Mutating a minibinder against a Pandoraea oxalativorans core-binding domain protein

The target was the core-binding (CB) domain-containing protein from Pandoraea oxalativorans.

Target sequence: MQIGTRWRAQVRREGKSISKTFRTKAQASTWAREIEVAVDEGRNLDKVSAKTLVPSIIAHYRVLREESKRPVREKSTEDYTLKQLAEHFNGVTIAELTPKTLVKFAQARHRAGAGAATVNMDISKLGTVLRHTASFLGVSEIPCSRRG

Starting binder: SSLIELIRTIISMLDFLRFLLSSKEFQSALARARARAREEGEVDEEEIREFERVQRAIKRDFQEENGAEEDDERDRFFRAILKEIFLHLVLND

In silico complex, binder last:
């Protein structure tokens, strides 16, 4: 969808929508396809591997929240944080979460005007998503003694 | 099992990155290195050594607060995070 000289991608599921504008139609189409794949994968995520995409485990986290009747509220701080994470790590696998890619995320957030506290919250949320992924893998022995 | 270990390693890296971003000592060291790089256009060997000293101090503080035992693999990841932060925030800013 074109709006002036920019292209809008929109993905709608279960009464929720996410959208973003891009400079090219190809960028908008790729973004929408990748988000749709990740959302579908997250709903049917049986098996997680090192090649599983980060947006897919974020989508799965949202599904788990809905199934526990504690959905991530639209337009909440958490909702925006999860969208920022999915956007930045679009096309990135769990295995590709390395010192380099994590530092690039922090730098990108800083350049966008985020302060240290905001970047800390973003990183903390990614940690939360990963902890839920580990729990989904059926490991009841994940240490509960970790404070955060 | 190896996926769970990977996830635990990534979580450790995230925890350390958050610790660094909250550290006033680290922020001060980065500010000094960034100022030098802007003036000279490059980072000399003394600045690298100073950054490495700060890295060791911060790692020590992190291990003391988190009760972590030394582990060569974890140490390599922590050092890699510090190196990437230094290179990206000092040289590419």
């Amino acid at each position: 969808m074109q709006i002036g000289t920019r292209w809008r991608a929109q993905v709608r599921r279960e009464g929720k929508s996410i959208s973003k504008t891009f400079r090219t139609k190809a960028q908008a189409s790729t973004w929408a396809r990748e988000i749709e794949v990740a959302v579908d994968e997250g709903r049917n995520l049986d098996k997680v591997s090192a090649k599983t995409l980060v947006p897919s485990i974020i989508a799965h986290y949202r599904v788990l929240r809905e199934e526990s009747k504690r959905p991530v509220r639209e337009k909440s701080t958490e909702d925006y944080t999860l969208k920022q994470l999915a956007e930045h790590f679009n096309g990135v696998t769990i295995a590709e979460l390395t010192p380099k890619t994590l530092v690039k995320f922090a730098q990108a957030r800083h350049r966008a005007g985020a302060g240290a506290a905001t970047v800390n919250m973003d990183i903390s949320k990614l940690g939360t998503v990963l902890r839920h992924t580990a729990s989904f893998l059926g490991v009841s022995e994940i240490p509960c003694s970790r404070r955060g | 099992s190896s996926l769970i270990e990977l996830i635990r390693t990534i979580i450790s890296m995230l925890d350390f990155l958050r610790f660094l971003l909250s550290s006033k000592e680290f922020q001060s060291a980065l500010a000094r290195a960034r100022a030098r790089a802007r003036e000279e256009g490059e980072v000399d060997e003394e600045e690298i050594r100073e950054f490495e000293r700060v890295q060791r101090a911060i790692k020590r503080d992190f291990q003391e607060e988190n009760g972590a035992e030394e582990d060569d693999e974890r140490d390599r990841f922590f050092r890699a995070i510090l190196k990437e932060i230094f290179l990206h925030l000092v040289l590419n800013d």

All structures and binding outcomes here were computed predictions, with nothing measured in an assay.

1. The first candidate carried A31S+D93Q. Neither binder residue, Ala31 in helix 2 or Asp93 at the C-terminus, had a steady target contact. Its predicted grip was about as tight as the starting design's, which remained the reference. The replacements made no steady contacts either, which probably explained the tie.

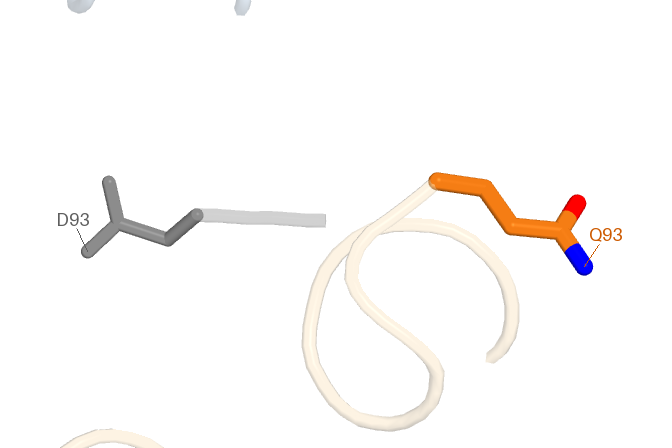
D93Q, with no target residue near enough to draw; close-ups show old side chains in gray, new ones in orange and target residues in blue. Here and below, any dashes link polar atoms that lie close in one sampled model; the text counts only contacts that most of the models share.

2. I4Y+D15N changed helix 1, where Ile4 packed against target Val139 and Asp15 formed a salt bridge with target Arg131. The pair had little effect on predicted binding and was not kept. Tyr4 rested on target Ala134, binder Ile7 picked up target Thr133, and Asn15 made no steady contact. The salt bridge was either dispensable or offset by the new packing.

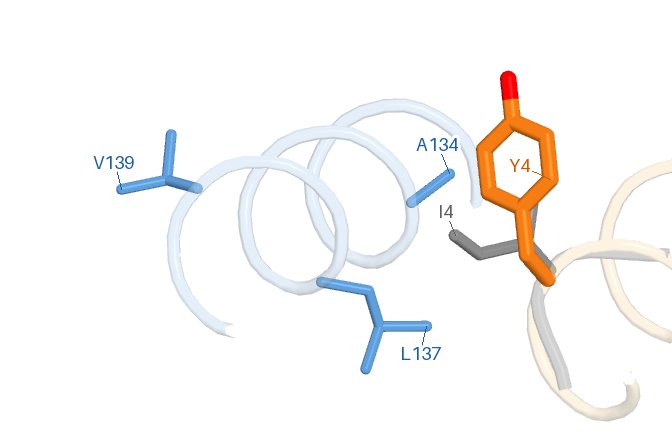
I4Y beside target Ala134, Leu137 and Val139.

3. L6W+I10G replaced Leu6, which lay against target Ala95, and Ile10, which contacted target Ile94, Leu97 and Leu130. This candidate was predicted to bind far more weakly than the reference, and could not be placed reliably. Glycine could have left a hydrophobic cavity and loosened the helix, or tryptophan could have crowded its neighbors.

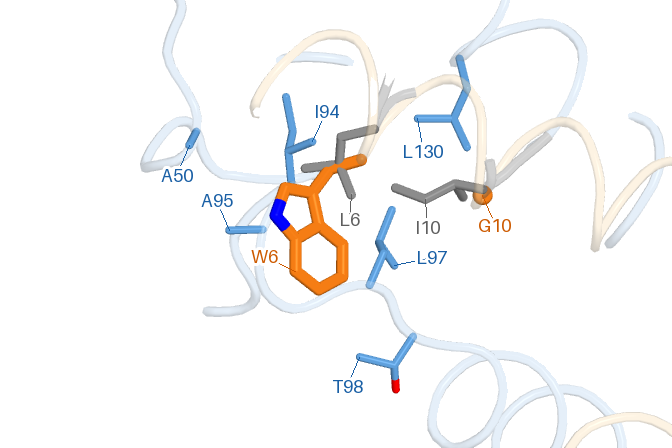
L6W+I10G with target Ile94, Ala95, Leu97 and Leu130.

4. L3V+I81V shortened two side chains: Leu3 touched target Val48, Ser49 and Leu137, while Ile81 in helix 4 touched target Pro99. Set against the reference, it was a roughly equivalent binder in the model and was not adopted. Val3 lost only Leu137, Val81 still reached Pro99, and binder Ser1 gained a hydrogen bond to target Glu141. Valine apparently preserved enough packing.

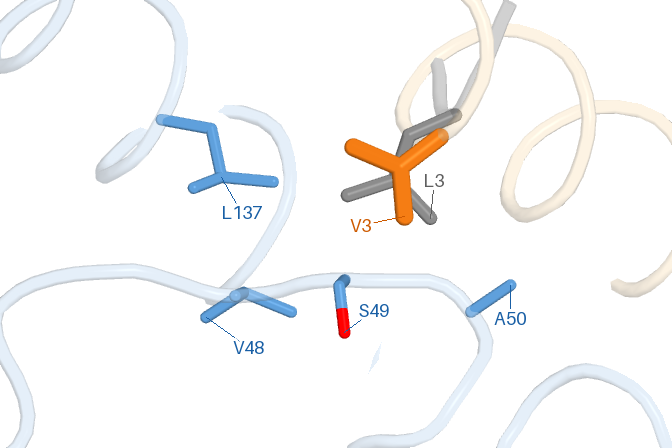
L3V near target Val48, Ser49 and Leu137.

5. I11F+M13K altered the middle of helix 1. Ile11 sat against target Leu130 and Arg131, and Met13 against target Pro99 and Leu102. The mutations greatly loosened predicted binding, leaving no dependable model of the complex. Lysine's charge plausibly suited that nonpolar patch poorly, though the phenylalanine ring might also have been too bulky.

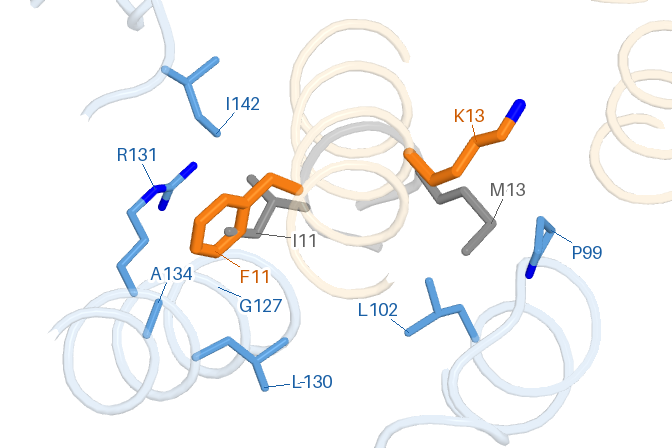
I11F+M13K among target Pro99, Leu102, Leu130 and Arg131.

6. L3V+N92D again shortened Leu3, the contact for target Val48, Ser49 and Leu137, and changed Asn92, which only grazed target Arg111. The predicted grip was essentially unchanged, so the reference stayed. Val3 again lost Leu137, Asp92 found no steady partner, and binder Phe77 met target Pro99. Both mutated positions seemed peripheral.

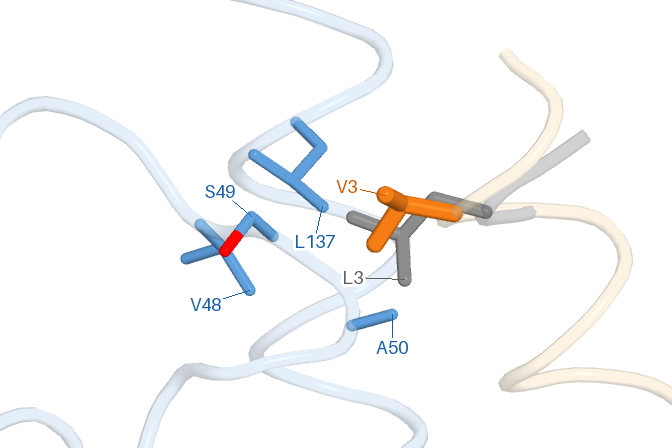
L3V with target Val48, Ser49, Ala50 and Leu137.

7. L21F+D93Q changed Leu21 in helix 1, which only brushed target Ala116, Val119, Asn120 and Ile123, and Asp93, which had no steady contact. The pair greatly improved predicted binding and became the reference. Phe21 packed against target Ala106, Val119, Asn120 and Ile123, and Gln93 made a backbone hydrogen bond to target Arg111. Binder Arg34 also hydrogen-bonded to target His110, and Phe77 contacted target Pro99. The ring plausibly filled space that leucine had left open. D93Q had done little in candidate 1, but L21F was never tested alone.

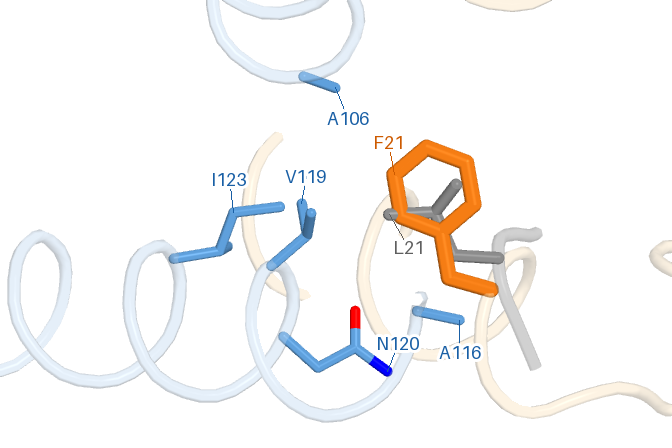
L21F amid target Ala106, Val119, Asn120 and Ile123.

8. I11P+R18Q replaced Ile11, next to target Leu130 and Arg131, and Arg18, which lay along target Asn120, Ile123 and Ser124 with a backbone hydrogen bond to Asn120. The candidate was expected to bind much more weakly, and its position on the target was uncertain. Proline lacks the amide hydrogen a helix needs and may have distorted helix 1; glutamine's share could not be separated.

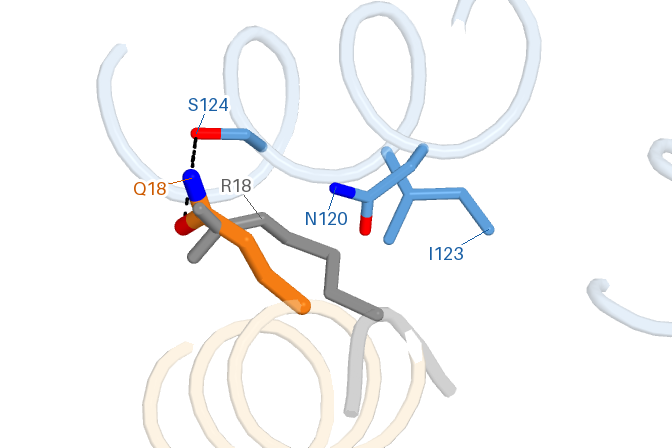
R18Q facing target Asn120, Ile123 and Ser124.

9. Next came I4A+M13F+R34K+H88P. In the reference, Ile4 touched target Leu137, Met13 covered target Thr98, Pro99 and Leu102, and Arg34 hydrogen-bonded to target His110. His88 met target Val103 and Lys104, with a backbone hydrogen bond to Gln107. This was a far weaker binder in the prediction. Ala4, Lys34 and Pro88 made only glancing contact, and Phe13 kept just Pro99. Binder Glu84 gained a backbone hydrogen bond to target Gln107, but Arg18 lost target Asn120 and Phe21 lost target Val119. Widespread loss of packing, perhaps with proline disturbing helix 4, was the likely cause.

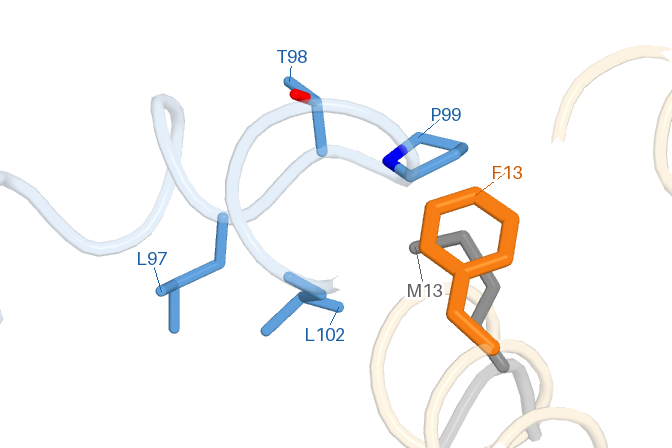
M13F beside target Thr98, Pro99 and Leu102.

10. S1K+I7M+I11W+S22Y ran the length of helix 1. Ser1 and Ser22 hydrogen-bonded to target Glu141 and Asn120 respectively, both isoleucines contacted target Leu130, and Ile11 also met target Arg131. Together the mutations sharply loosened predicted binding, and no trustworthy arrangement emerged. The large aromatics may have kept the helix from seating.

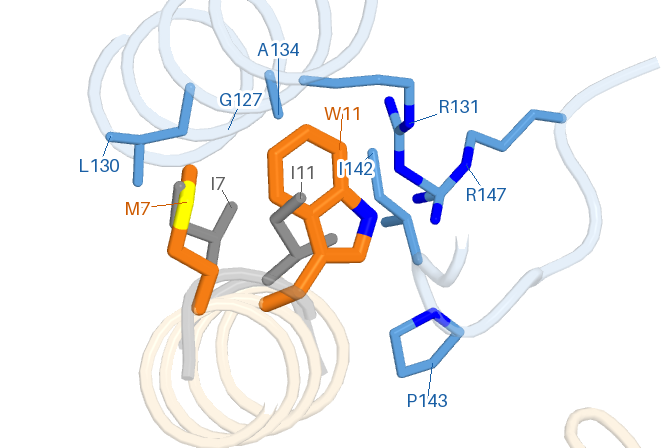
I7M and I11W near target Gly127, Leu130, Arg131 and Ala134.

11. I11T+D15V+F21H+E84F touched both binding helices. Ile11 met target Leu130 and Arg131, Asp15 paired with that arginine, Phe21 occupied the site around target Val119, and Glu84 lay on target Pro99, Lys100 and Val103. The predicted grip was far looser, with no reliable binding geometry. Making positions 11 and 21 more polar could have weakened hydrophobic packing, though two acidic groups were lost as well.

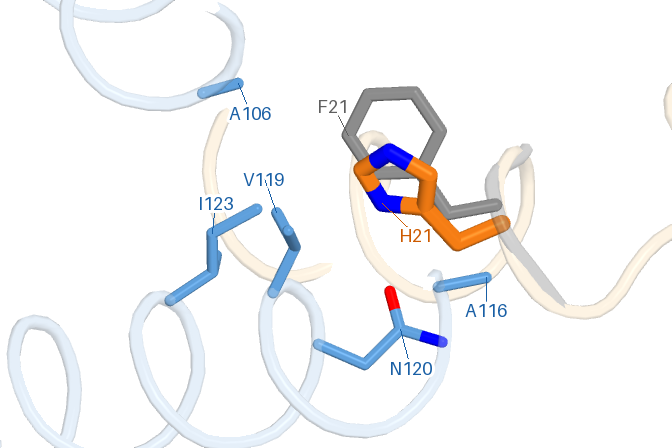
F21H with target Ala106, Val119, Asn120 and Ile123.

12. L17N+R18Q+R34S+F77L replaced Leu17, on target Leu102 and Ile123; Arg18, on target Asn120, Ile123 and Ser124; Arg34, bonded to target His110; and Phe77, on target Pro99. The set severely impaired predicted binding and yielded no convincing complex. Asparagine seemed a poor match for Leu17's nonpolar partners, but any of the four could have contributed.

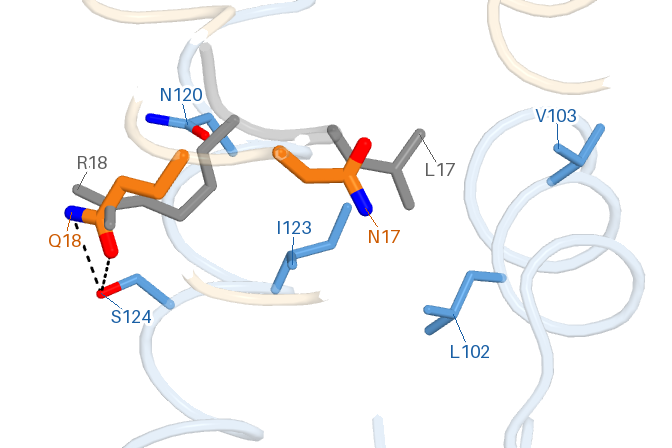
L17N and R18Q against target Leu102, Asn120, Ile123 and Ser124.

13. S1M+I85F changed Ser1, hydrogen-bonded to target Glu141, and Ile85, which rested on target Val103. The candidate was predicted to bind far more weakly. Met1 had no steady contact, while Phe85 reached target Val103 and Gln107. Binder Gln27 and Ile81 gained contacts, but Phe21 lost target Ile123, and His88 and Leu89 lost interactions with target Gln107. The ring may have displaced its neighbors, although the lost Ser1 bond could also have mattered.

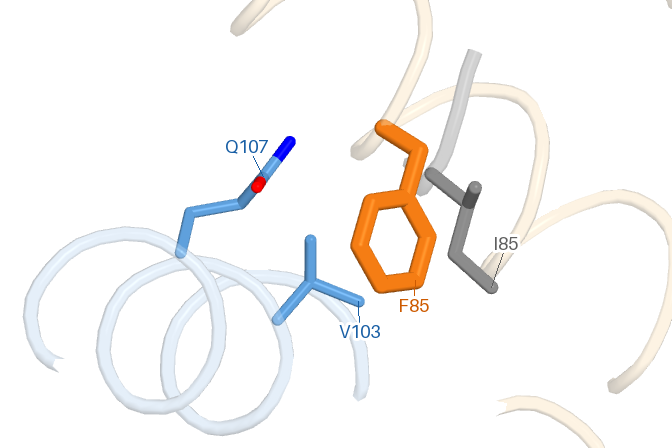
I85F next to target Val103 and Gln107.

14. Q55L+Q93W replaced Gln55 in helix 3, which had no steady target contact, and Gln93, with its backbone hydrogen bond to target Arg111. It was a stronger predicted binder and became the reference. Trp93 kept that bond and packed against target His110, while Leu55 stayed out of the interface. Binder Leu89 gained target Val103, though Leu17 lost target Ile123 and Arg34 lost its His110 bond. The added aromatic surface may have helped, but an indirect effect of Leu55 remained possible.

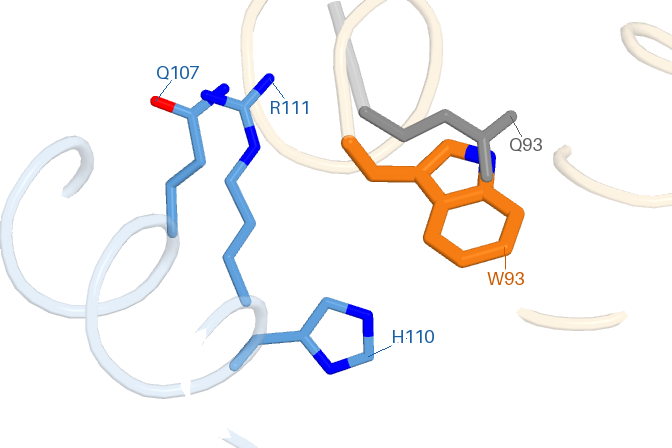
Q93W near target Gln107, His110 and Arg111.

15. R18M+Q27E+H88Q+L89F followed. Arg18 lay along target Asn120, Ile123 and Ser124, and Gln27 skimmed target Ala116. His88 and Leu89 both met target Val103 and Gln107, with His88 also on target Lys104. The mutations tightened predicted binding and were carried into the new reference. Met18 kept all of arginine's contacts, suggesting that the charge was unnecessary, and Glu27 had no steady partner. Gln88 added packing on Gln107, and Phe89 spread across target Val103, Ala106, Gln107 and His110. That broader coverage plausibly outweighed contacts lost by binder Phe21, Glu84 and Asn92, though no mutation was isolated.

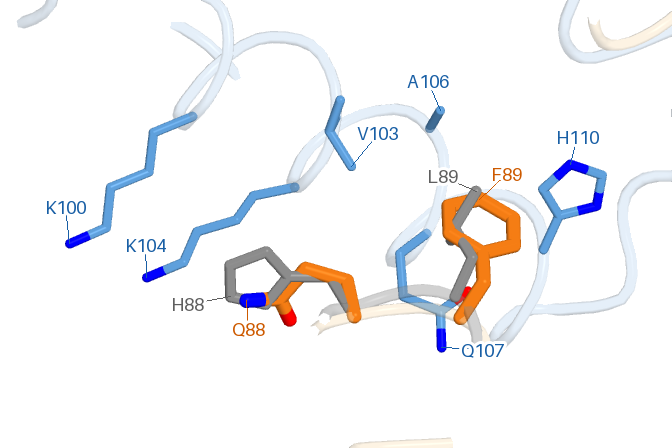
H88Q and L89F along target Val103, Lys104, Ala106, Gln107 and His110.

16. A80M+E84R+F89L+W93F changed helix 4 and the tail. Ala80 touched target Pro99, Glu84 met target Lys100 and Val103, Phe89 spanned target Val103 to His110, and Trp93 now only brushed target Gln107 and Arg111. The modelled grip was much looser. Met80 and Arg84 had no steady contacts, Leu89 fell short of target Ala106 and His110, and Phe93 stayed marginal. Binder Gln88 also lost target Lys104. Reduced packing and a positive charge near the target's lysines were both plausible causes.

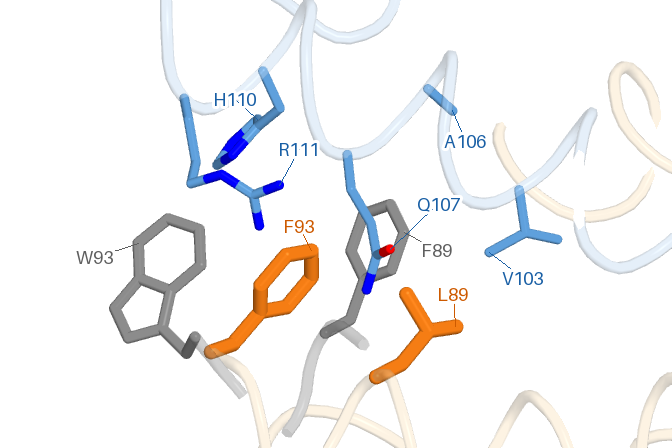
F89L and W93F with target Val103, Ala106, Gln107, His110 and Arg111.

17. M18F+F21Y enlarged Met18, on target Asn120, Ile123 and Ser124, and Phe21, on target Ala106, Val119 and Ile123. The pair impaired predicted binding and was dropped. Both new residues lost Ile123, Tyr21 reached target Ala116 instead, and binder Gln88 lost its hold on target Val103, Lys104 and Gln107. The added bulk or the hydroxyl may have shifted how the binder sat.

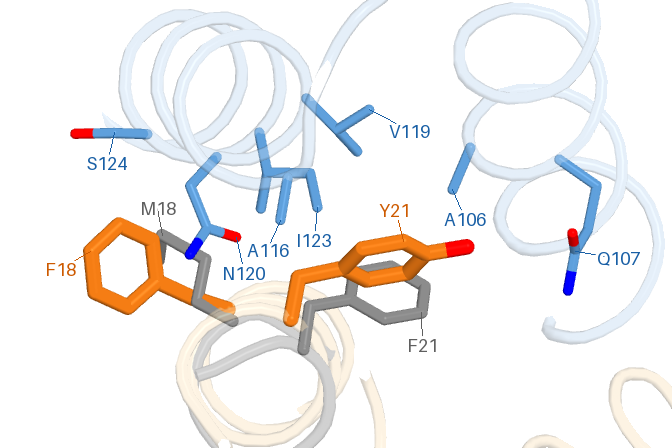
M18F+F21Y around target Ala106, Ala116, Val119, Asn120, Ile123 and Ser124.

Candidate 15 was the best overall, with far stronger predicted binding than the start and a confidently modelled interface. It carried R18M+L21F+Q27E+Q55L+H88Q+L89F+D93W.

Final binder: SSLIELIRTIISMLDFLMFLFSSKEFESALARARARAREEGEVDEEEIREFERVLRAIKRDFQEENGAEEDDERDRFFRAILKEIFLQFVLNW

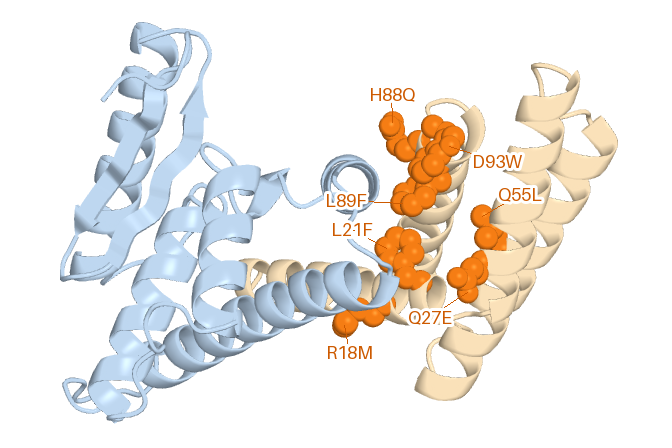
The final complex, with the target in pale blue, the binder in pale orange and side chains that differ from the start as orange spheres.

The predictions favored a hydrophobic face on binder helix 1: Leu6, Ile7, Ile10, Ile11, Met13, Leu14 and Leu17, covering target Ile94, Leu97, Pro99, Leu102, Ile123, Leu126 and Leu130. Beyond it, they favored a long side chain at 18 and phenylalanine at 21, both reaching target Ile123, with Ser22 hydrogen-bonded to target Asn120. On helix 4, the preferred set was Glu84, Ile85, Gln88 and Phe89 along target Lys100 to His110. Tryptophan at 93 came with a predicted gain, though its contacts later faded. Binder positions 3, 4, 15, 81 and 92 tolerated some change.

The combinations predicted to bind worse included proline or glycine in the binding helices, polar or charged residues on the hydrophobic face, arginine at 84, or extra bulk at 6, 11, 18 or 85. All four replacements of Ile11 appeared in much weaker predicted binders. Since mutations always came in groups, these preferences remained inferences.